Side-chain changes in a minibinder against a Paenibacillus transcriptional regulator

A tyrosine set in a helix, with methionines and acidic residues around it, marks the site studied here. The target is a helix-turn-helix transcriptional regulator from Paenibacillus, possibly a single domain of it, and the binder is a 66-residue design with two helices. All structures and effects on binding described here are computed, and none is measured in a laboratory.

Target sequence: MLSLLVESGPETPTLQRESRAEIYVEQVIDFIEMNFSQKITIEDIAHLIGLNRSYLCSLFKQQMNISIQDYLIRYRMDMAAKMLGSTDLSIGDIARSVGYADPLLFSKMFKKVKGASPKHYRSATALT

Starting binder: NEKIYKEFKKDLKEYQKLKKRGKKLIRKLAKQNGLSKEFTRSLLYKFSLEFDLFLFKFDIIIRKLQ

Folding the sequences together gives this model.
């Protein structure tokens, strides 16, 4: 009983478990994770992958249940939270490290996503 | 030690290649062990954050040696 049904893998007709959609989504994620510290536009990603922007956006949302932009924001804020908790870098340096040129915009978005300002977040997670 | 810092920055592309290989291995092991696509994505996300944080912290340490 162990492995016989588990090997339901690659019946050719469908590219089954690794659909073309999943490949495109993976490429978007890899691009974001490689480039999150820099300015990213959805047009740049779509152009690199060779897809229509609208199609790529709907495909990503369908697969991930969040938009490409929300994924990027989440990744940046999660990374910033880790830096706040484990480094003594200034809020401004952290903002720039995760792709925000404007520390005020960064702080507003961080509070929206994480529930506290970067300064307060750092104080609540710091070891003494 | 400025020489060590320059070599680290030169190798950042190689570190990105290692990250991609690590993600590929995680996907392979997850599939072999019957993990859901959603759980596998969460593992990959956590891996990416920790990988990038480690490199960032290492870069800070190297800069302090300069």
């Amino acid at each position: 009983m162990l492995s016989l049904l588990v090997e339901s893998g690659p019946e050719t007709p469908t590219l089954q478990r690794e659909s073309r959609a999943e490949i495109y989504v993976e490429q978007v994620i890899d691009f974001i994770e490689m480039n999150f510290s820099q300015k990213i536009t959805i047009e740049d990603i779509a152009h690199l992958i060779g897809l229509n922007r609208s199609y790529l956006c709907s495909l990503f949302k369908q697969q991930m249940n969040i938009s490409i932009q929300d994924y990027l924001i989440r990744y940046r804020m999660d990374m910033a939270a880790k830096m706040l908790g484990s480094t003594d870098l200034s809020i401004g340096d952290i903002a720039r490290s995760v792709g925000y040129a404007d520390p005020l915009l960064f702080s507003k978005m961080f509070k929206k996503v994480k529930g506290a300002s970067p300064k307060h977040y750092r104080s609540a997670t710091a070891l003494t | 030690n400025e020489k060590i810092y320059k070599e680290f920055k030169k190798d950042l592309k190689e570190y990105q290649k290692l990250k991609k290989r690590g993600k590929k291995l995680i996907r392979k092991l997850a599939k072999q062990n019957g993990l859901s696509k959603e759980f596998t994505r969460s593992l990959l996300y956590k891996f990416s954050l920790e990988f990038d944080l480690f490199l960032f912290k290492f870069d800070i340490i190297i800069r302090k040696l300069q």

Binder helix 1 presents K19, K23 and R27 to the target's acidic E26, D30 and E33. Binder helix 2 runs from target E22, past the tyrosine, Y75, to M83 and L89. Each mutant is compared with the parent, the best design up to that point, and every change is in the binder.

1. The first mutant combines R41L, S48K and I60M. In the parent, R41 rests against target M64, S48 hydrogen-bonds to target E33 and Y75, and I60 meets target T87 and L89. Should the binder carry these changes, its predicted affinity will fall. K48 forms a salt bridge with E33, but L41 loses M64, M60 keeps only L89, and the binder shifts. Lysine may be too long for the serine's place, although no change is isolated. The parent is kept.

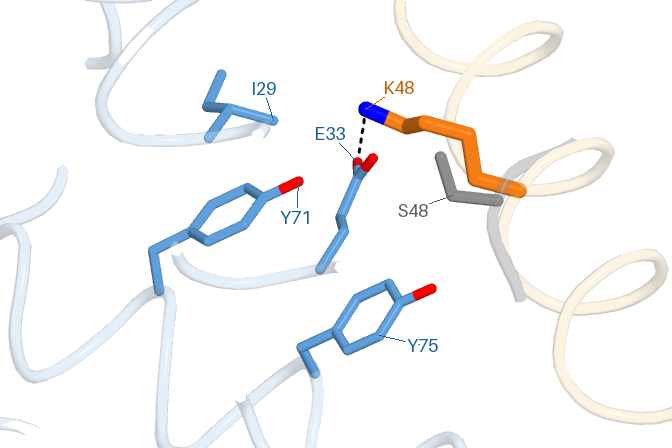
S48K beside target E33 and Y75, with the old side chain in gray, the new one in orange and target residues in blue. Dashes in these pictures mark polar contacts in a single prediction; a bond that most other predictions lack is treated as absent in the text.

2. K20H, E50G and D52F replace a lysine grazing target M34, a glutamate paired with target K82, and an aspartate that hydrogen-bonds to target Y75 and touches M79. Modelled engagement of the target persists about unchanged. H20 grazes target D30, G50 gives up the salt bridge, and F52 lies against target F36, M79 and M83. New nonpolar contact may offset the lost polar bonds. The changes are not kept.

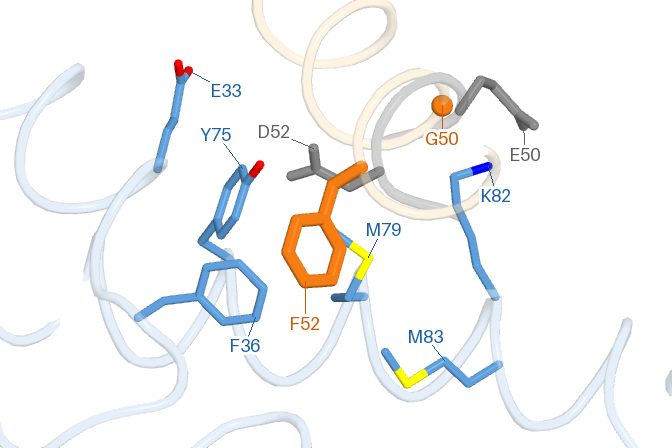
D52F and E50G with target Y75, F36, M79, K82 and M83.

3. K19R, K37D and S48L alter salt bridges to target E33 and E22, respectively, and the serine bonded to E33 and Y75. With these in the binder, predicted affinity falls sharply. R19 keeps its salt bridge, but D37 puts a negative charge beside E22, and L48 only brushes its former partners. Repulsion and lost hydrogen bonds probably both contribute, and the parent stands.

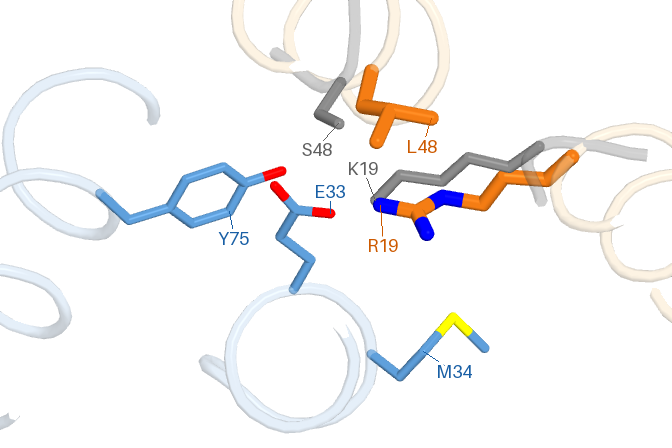
K19R and S48L near target E33, M34 and Y75.

4. L49F, L53I and F56H change the nonpolar face of helix 2. L49 sits among target Y75, D78, M79 and K82, L53 against K82 and M83, and F56 against M83 and L89. Swapping them in leaves a weaker binder in the model. F49 keeps the same neighbours, I53 adds M79, and H56 trades L89 for contacts that include hydrogen bonds to target S97. However, binder S48 loses its hold on Y75 and binder E50 its salt bridge, which suggests a disturbed fit. The mutant is dropped.

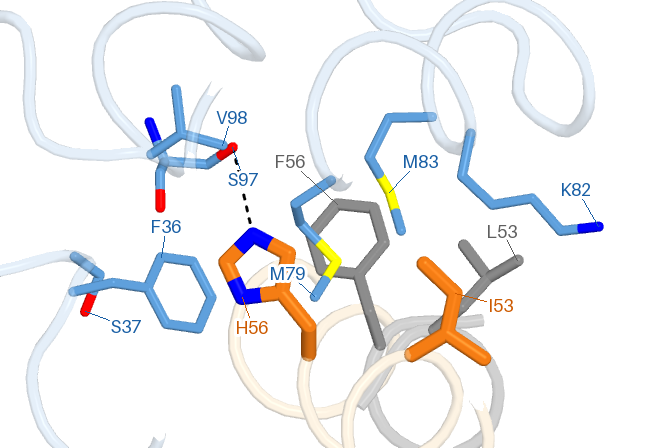
F56H and L53I with target F36, M79, K82, M83 and S97.

5. The next mutant carries K23R, Y45T and D52V. K23 pairs with target D30 and E33, Y45 lies among target Y71, R74 and Y75 and hydrogen-bonds to D78, and D52 bonds to Y75. The combination is expected to weaken binding greatly. No reliable placement emerges, so new contacts cannot be read. Loss of the broad tyrosine ring is a plausible but unproven cause, and the parent is unchanged.

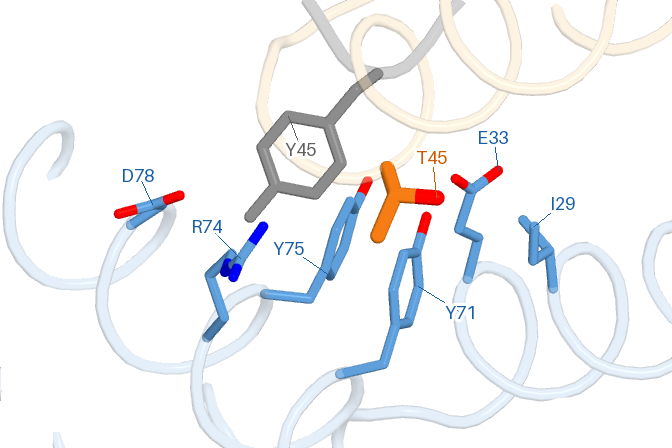
Y45T, laid onto the parent's pose, with target Y71, R74, Y75 and D78.

6. Q16Y replaces a helix 1 glutamine that only skims target M34. The predicted outcome is no real change in binding. Y16 makes fuller contact with M34, but this peripheral position apparently adds little, and Q16 stays.

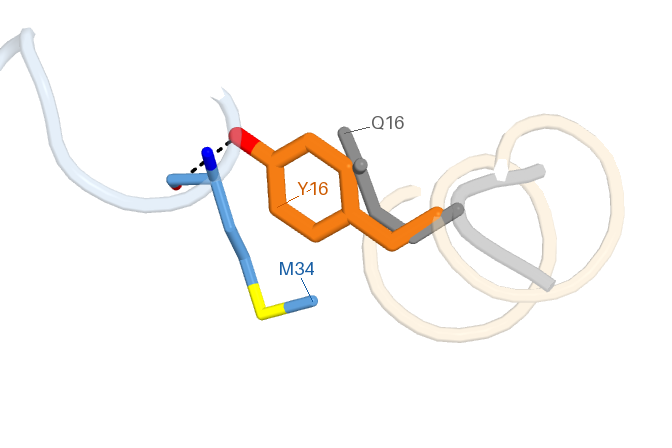
Q16Y beside target M34.

7. L49K, E50N and K57T alter the leucine between target Y75 and K82, the glutamate paired with K82, and a lysine grazing target S86 and T87. Should the binder carry them, its computed affinity will fall steeply. K49 still touches target D78 and M79 but no longer K82, N50 forms no salt bridge, and T57 has no lasting contact. Since mutant 2 tolerates losing E50, a charge in the leucine's place is the likelier cause. None is retained.

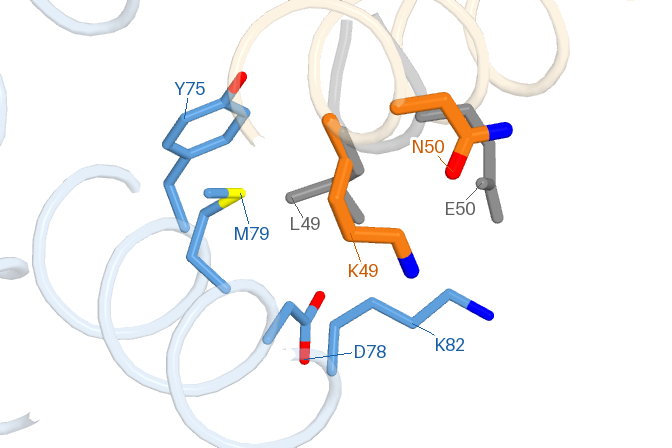
L49K and E50N with target Y75, D78, M79 and K82.

8. L49K appears with D52E and F56L, which replace the aspartate bonded to target Y75 and the ring against target M83 and L89. Modelled engagement wanes greatly. The binder moves, K49 keeps only Y75 and M79, E52 loses the hydrogen bond, and L56 reaches target F36 instead of L89. This again fits a poor tolerance for charge at binder position 49, though the other changes may contribute. The parent remains.

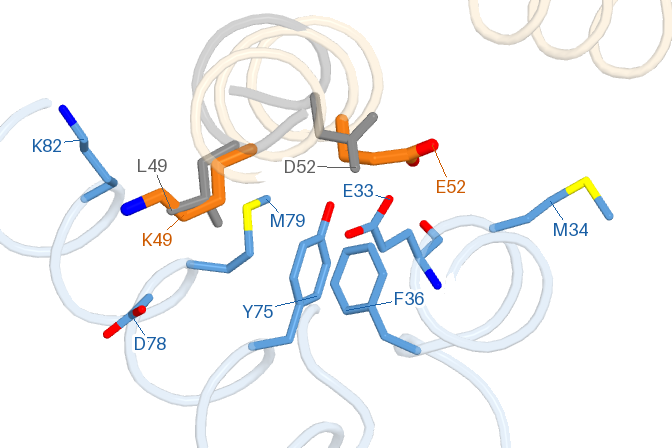
L49K and D52E with target F36, Y75, D78 and M79.

9. Y45F, L49R and K64L remove the hydroxyl bonded to target D78, the leucine against target Y75 and M79, and a lysine skimming target D88. When these enter the binder, predicted affinity drops sharply. The model finds no dependable arrangement of the complex. A bulky charge at position 49 may be responsible, but its effect cannot be separated from the others. The mutant is discarded.

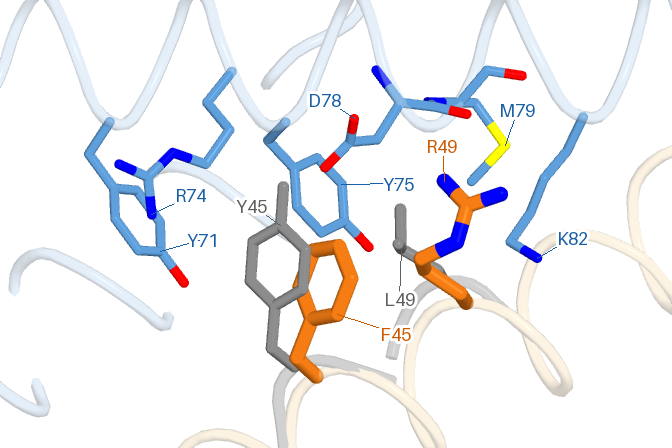
L49R and Y45F, laid onto the parent's pose, with target Y71, Y75, D78, M79 and K82.

10. L53Q puts an amide where leucine meets target K82 and M83. The swap leaves an about equally good binder in the model. Q53 loses M83 but hydrogen-bonds to target S86, apparently an even exchange at the edge of the nonpolar patch. L53 is kept.

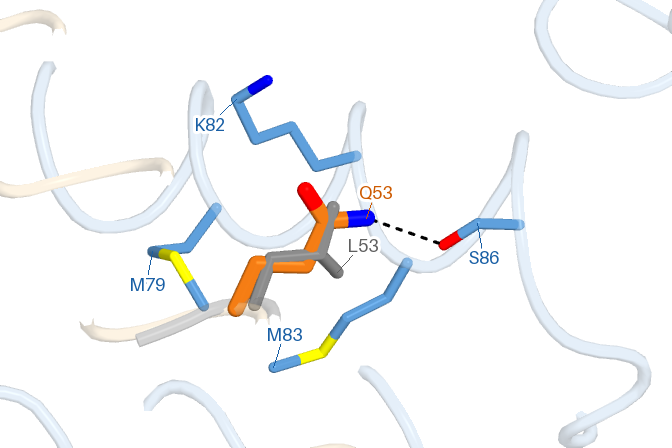
L53Q with target K82, M83 and S86.

11. Y45H shrinks the ring that spans target Y71, R74, Y75 and D78. It is expected to weaken binding. H45 hydrogen-bonds to Y71 and D78, but lies closely against Y75 alone. The tyrosine's broad surface therefore seems to matter beyond its hydrogen bond, and Y45 stays.

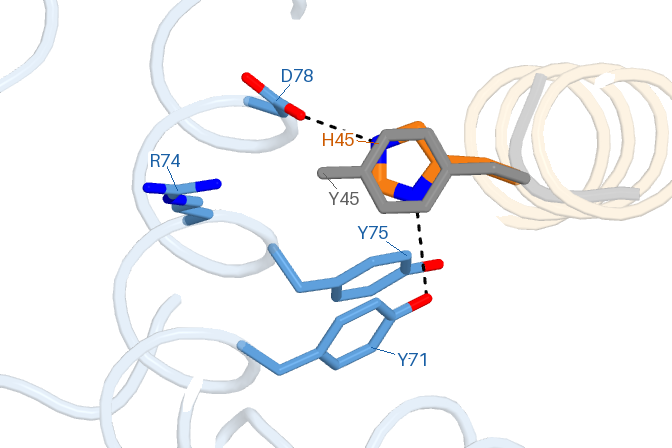
Y45H with target Y71, R74, Y75 and D78.

12. L49F alone enlarges the leucine enclosed by target Y75, D78, M79 and K82. The predicted outcome is a large loss of binding. F49 still touches most of these, but binder Y45 loses close packing with D78, E50 its bridge to K82, and L53 its contact with target M83. The ring probably pushes its neighbours out of place, so even a nonpolar substitute can misfit. The contacts do not explain why mutant 4, which includes this change, suffers less. L49 is kept.

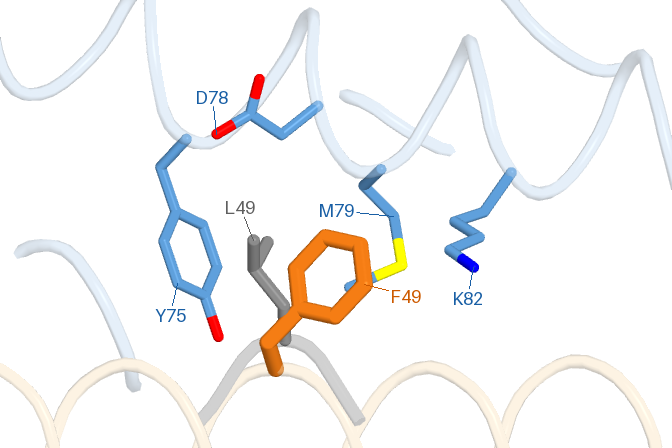
L49F with target Y75, D78, M79 and K82.

13. D52N neutralizes the aspartate that hydrogen-bonds to target Y75 and touches M79. Should the binder carry it, its predicted affinity will rise. N52 keeps both contacts, adds target F36 and hydrogen-bonds to the backbone of target E33, while binder S48 gains a bond to Y75. An amide can donate a hydrogen bond where a carboxylate cannot, and probably suits these acidic and nonpolar surroundings better. This mutant becomes the parent.

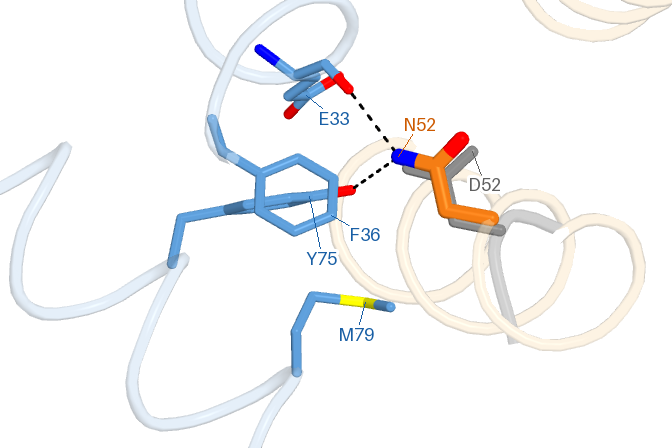
D52N with target E33, F36, Y75 and M79.

14. I4L, K19M and I60L come together. In the new parent, I4 has no lasting target contact, K19 hydrogen-bonds to the backbone of target E33, and I60 touches target L89. Modelled engagement intensifies. L4 stays off the interface and L60 keeps L89, while M19 settles against target M34, which binder Q16 and K20 also engage more closely. Better coverage of M34 is a plausible reason, but no change is tested alone. The new parent carries all three, along with D52N.

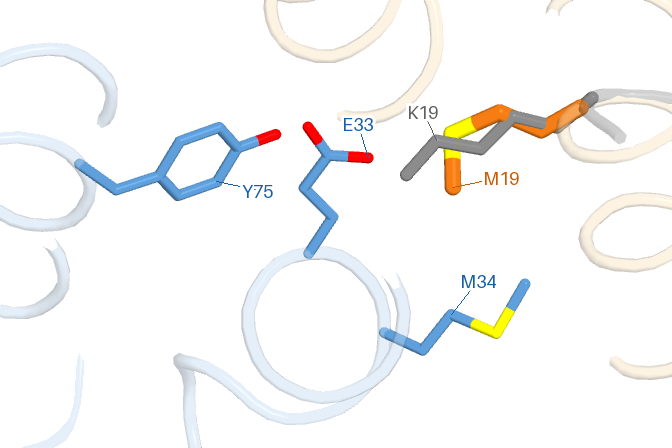
K19M with target E33, M34 and Y75.

15. L53M offers a longer, more flexible side chain to target K82 and M83. With it in the binder, predicted affinity holds about steady. M53 keeps both and adds target M79, consistent with a tolerant position. The parent is retained.

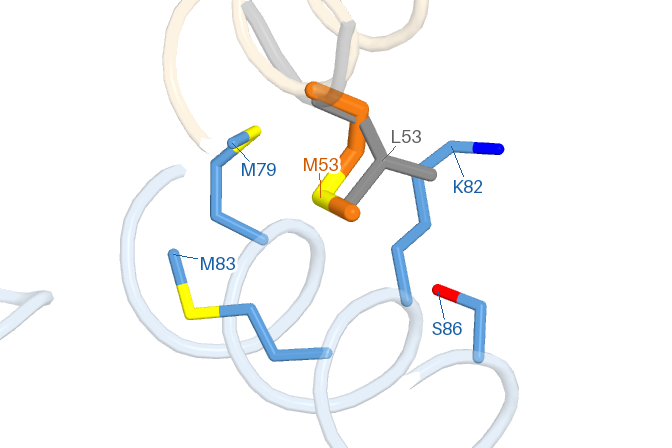
L53M with target M79, K82, M83 and S86.

16. Q16Y now replaces a glutamine that both touches target M34 and hydrogen-bonds to its backbone. Swapping it in leaves predicted binding much the same. Y16 keeps the contact without the bond, and binder K20 moves from M34 to target D30. The ring again seems to offer no net advantage and is not kept.

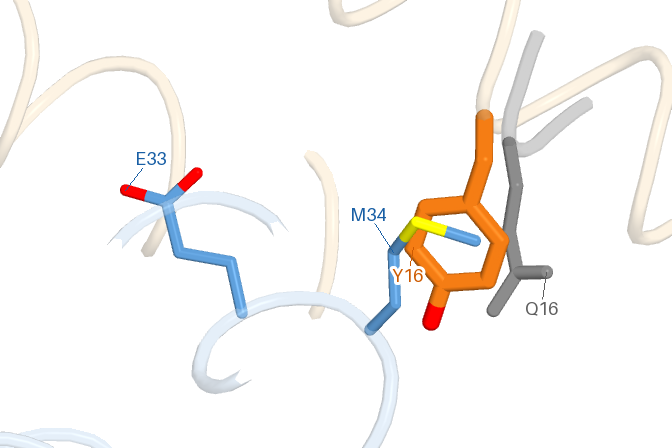
Q16Y with target E33 and M34.

The best design is mutant 14, which carries I4L, K19M, D52N and I60L. It is predicted to bind far better than the starting design, with a confidently modelled interface.

Final binder: NEKLYKEFKKDLKEYQKLMKRGKKLIRKLAKQNGLSKEFTRSLLYKFSLEFNLFLFKFDLIIRKLQ

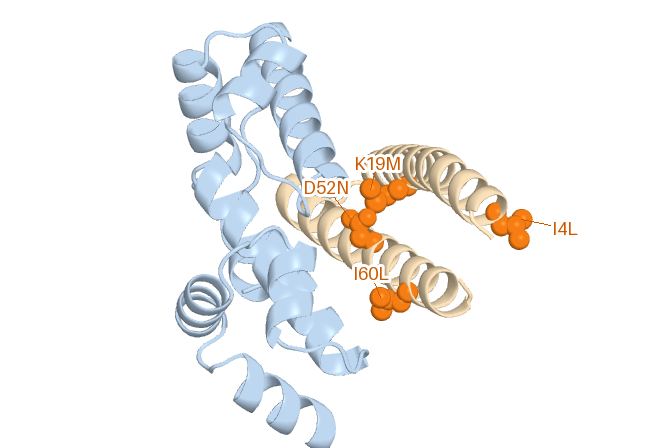
The final complex, with the target in pale blue, the binder in pale orange and side chains that differ from the start as orange spheres.

The predictions favor an interface centred on target Y75 and carried by binder positions 45, 48, 49 and 52. They favor a broad tyrosine at 45 reaching target D78, a leucine at 49 against target M79, and a neutral amide at 52 bonding to target Y75 and the E33 backbone. A small polar serine at 48 also appears preferable, though it is changed only in combinations.

Around this core, the best model covers target M34 with binder M19, and target M83 and L89 with binder F56 and L60. Binder K23, R27 and K37 supply positive charge to the target's acidic flank, while binder positions 16 and 53 tolerate the substitutes tried singly. The predictions disfavor a smaller side chain at binder position 45 and a ring at 49. On the weaker evidence of combined changes, they also disfavor positive charge at 49, larger residues at 48 and an acid facing target E22.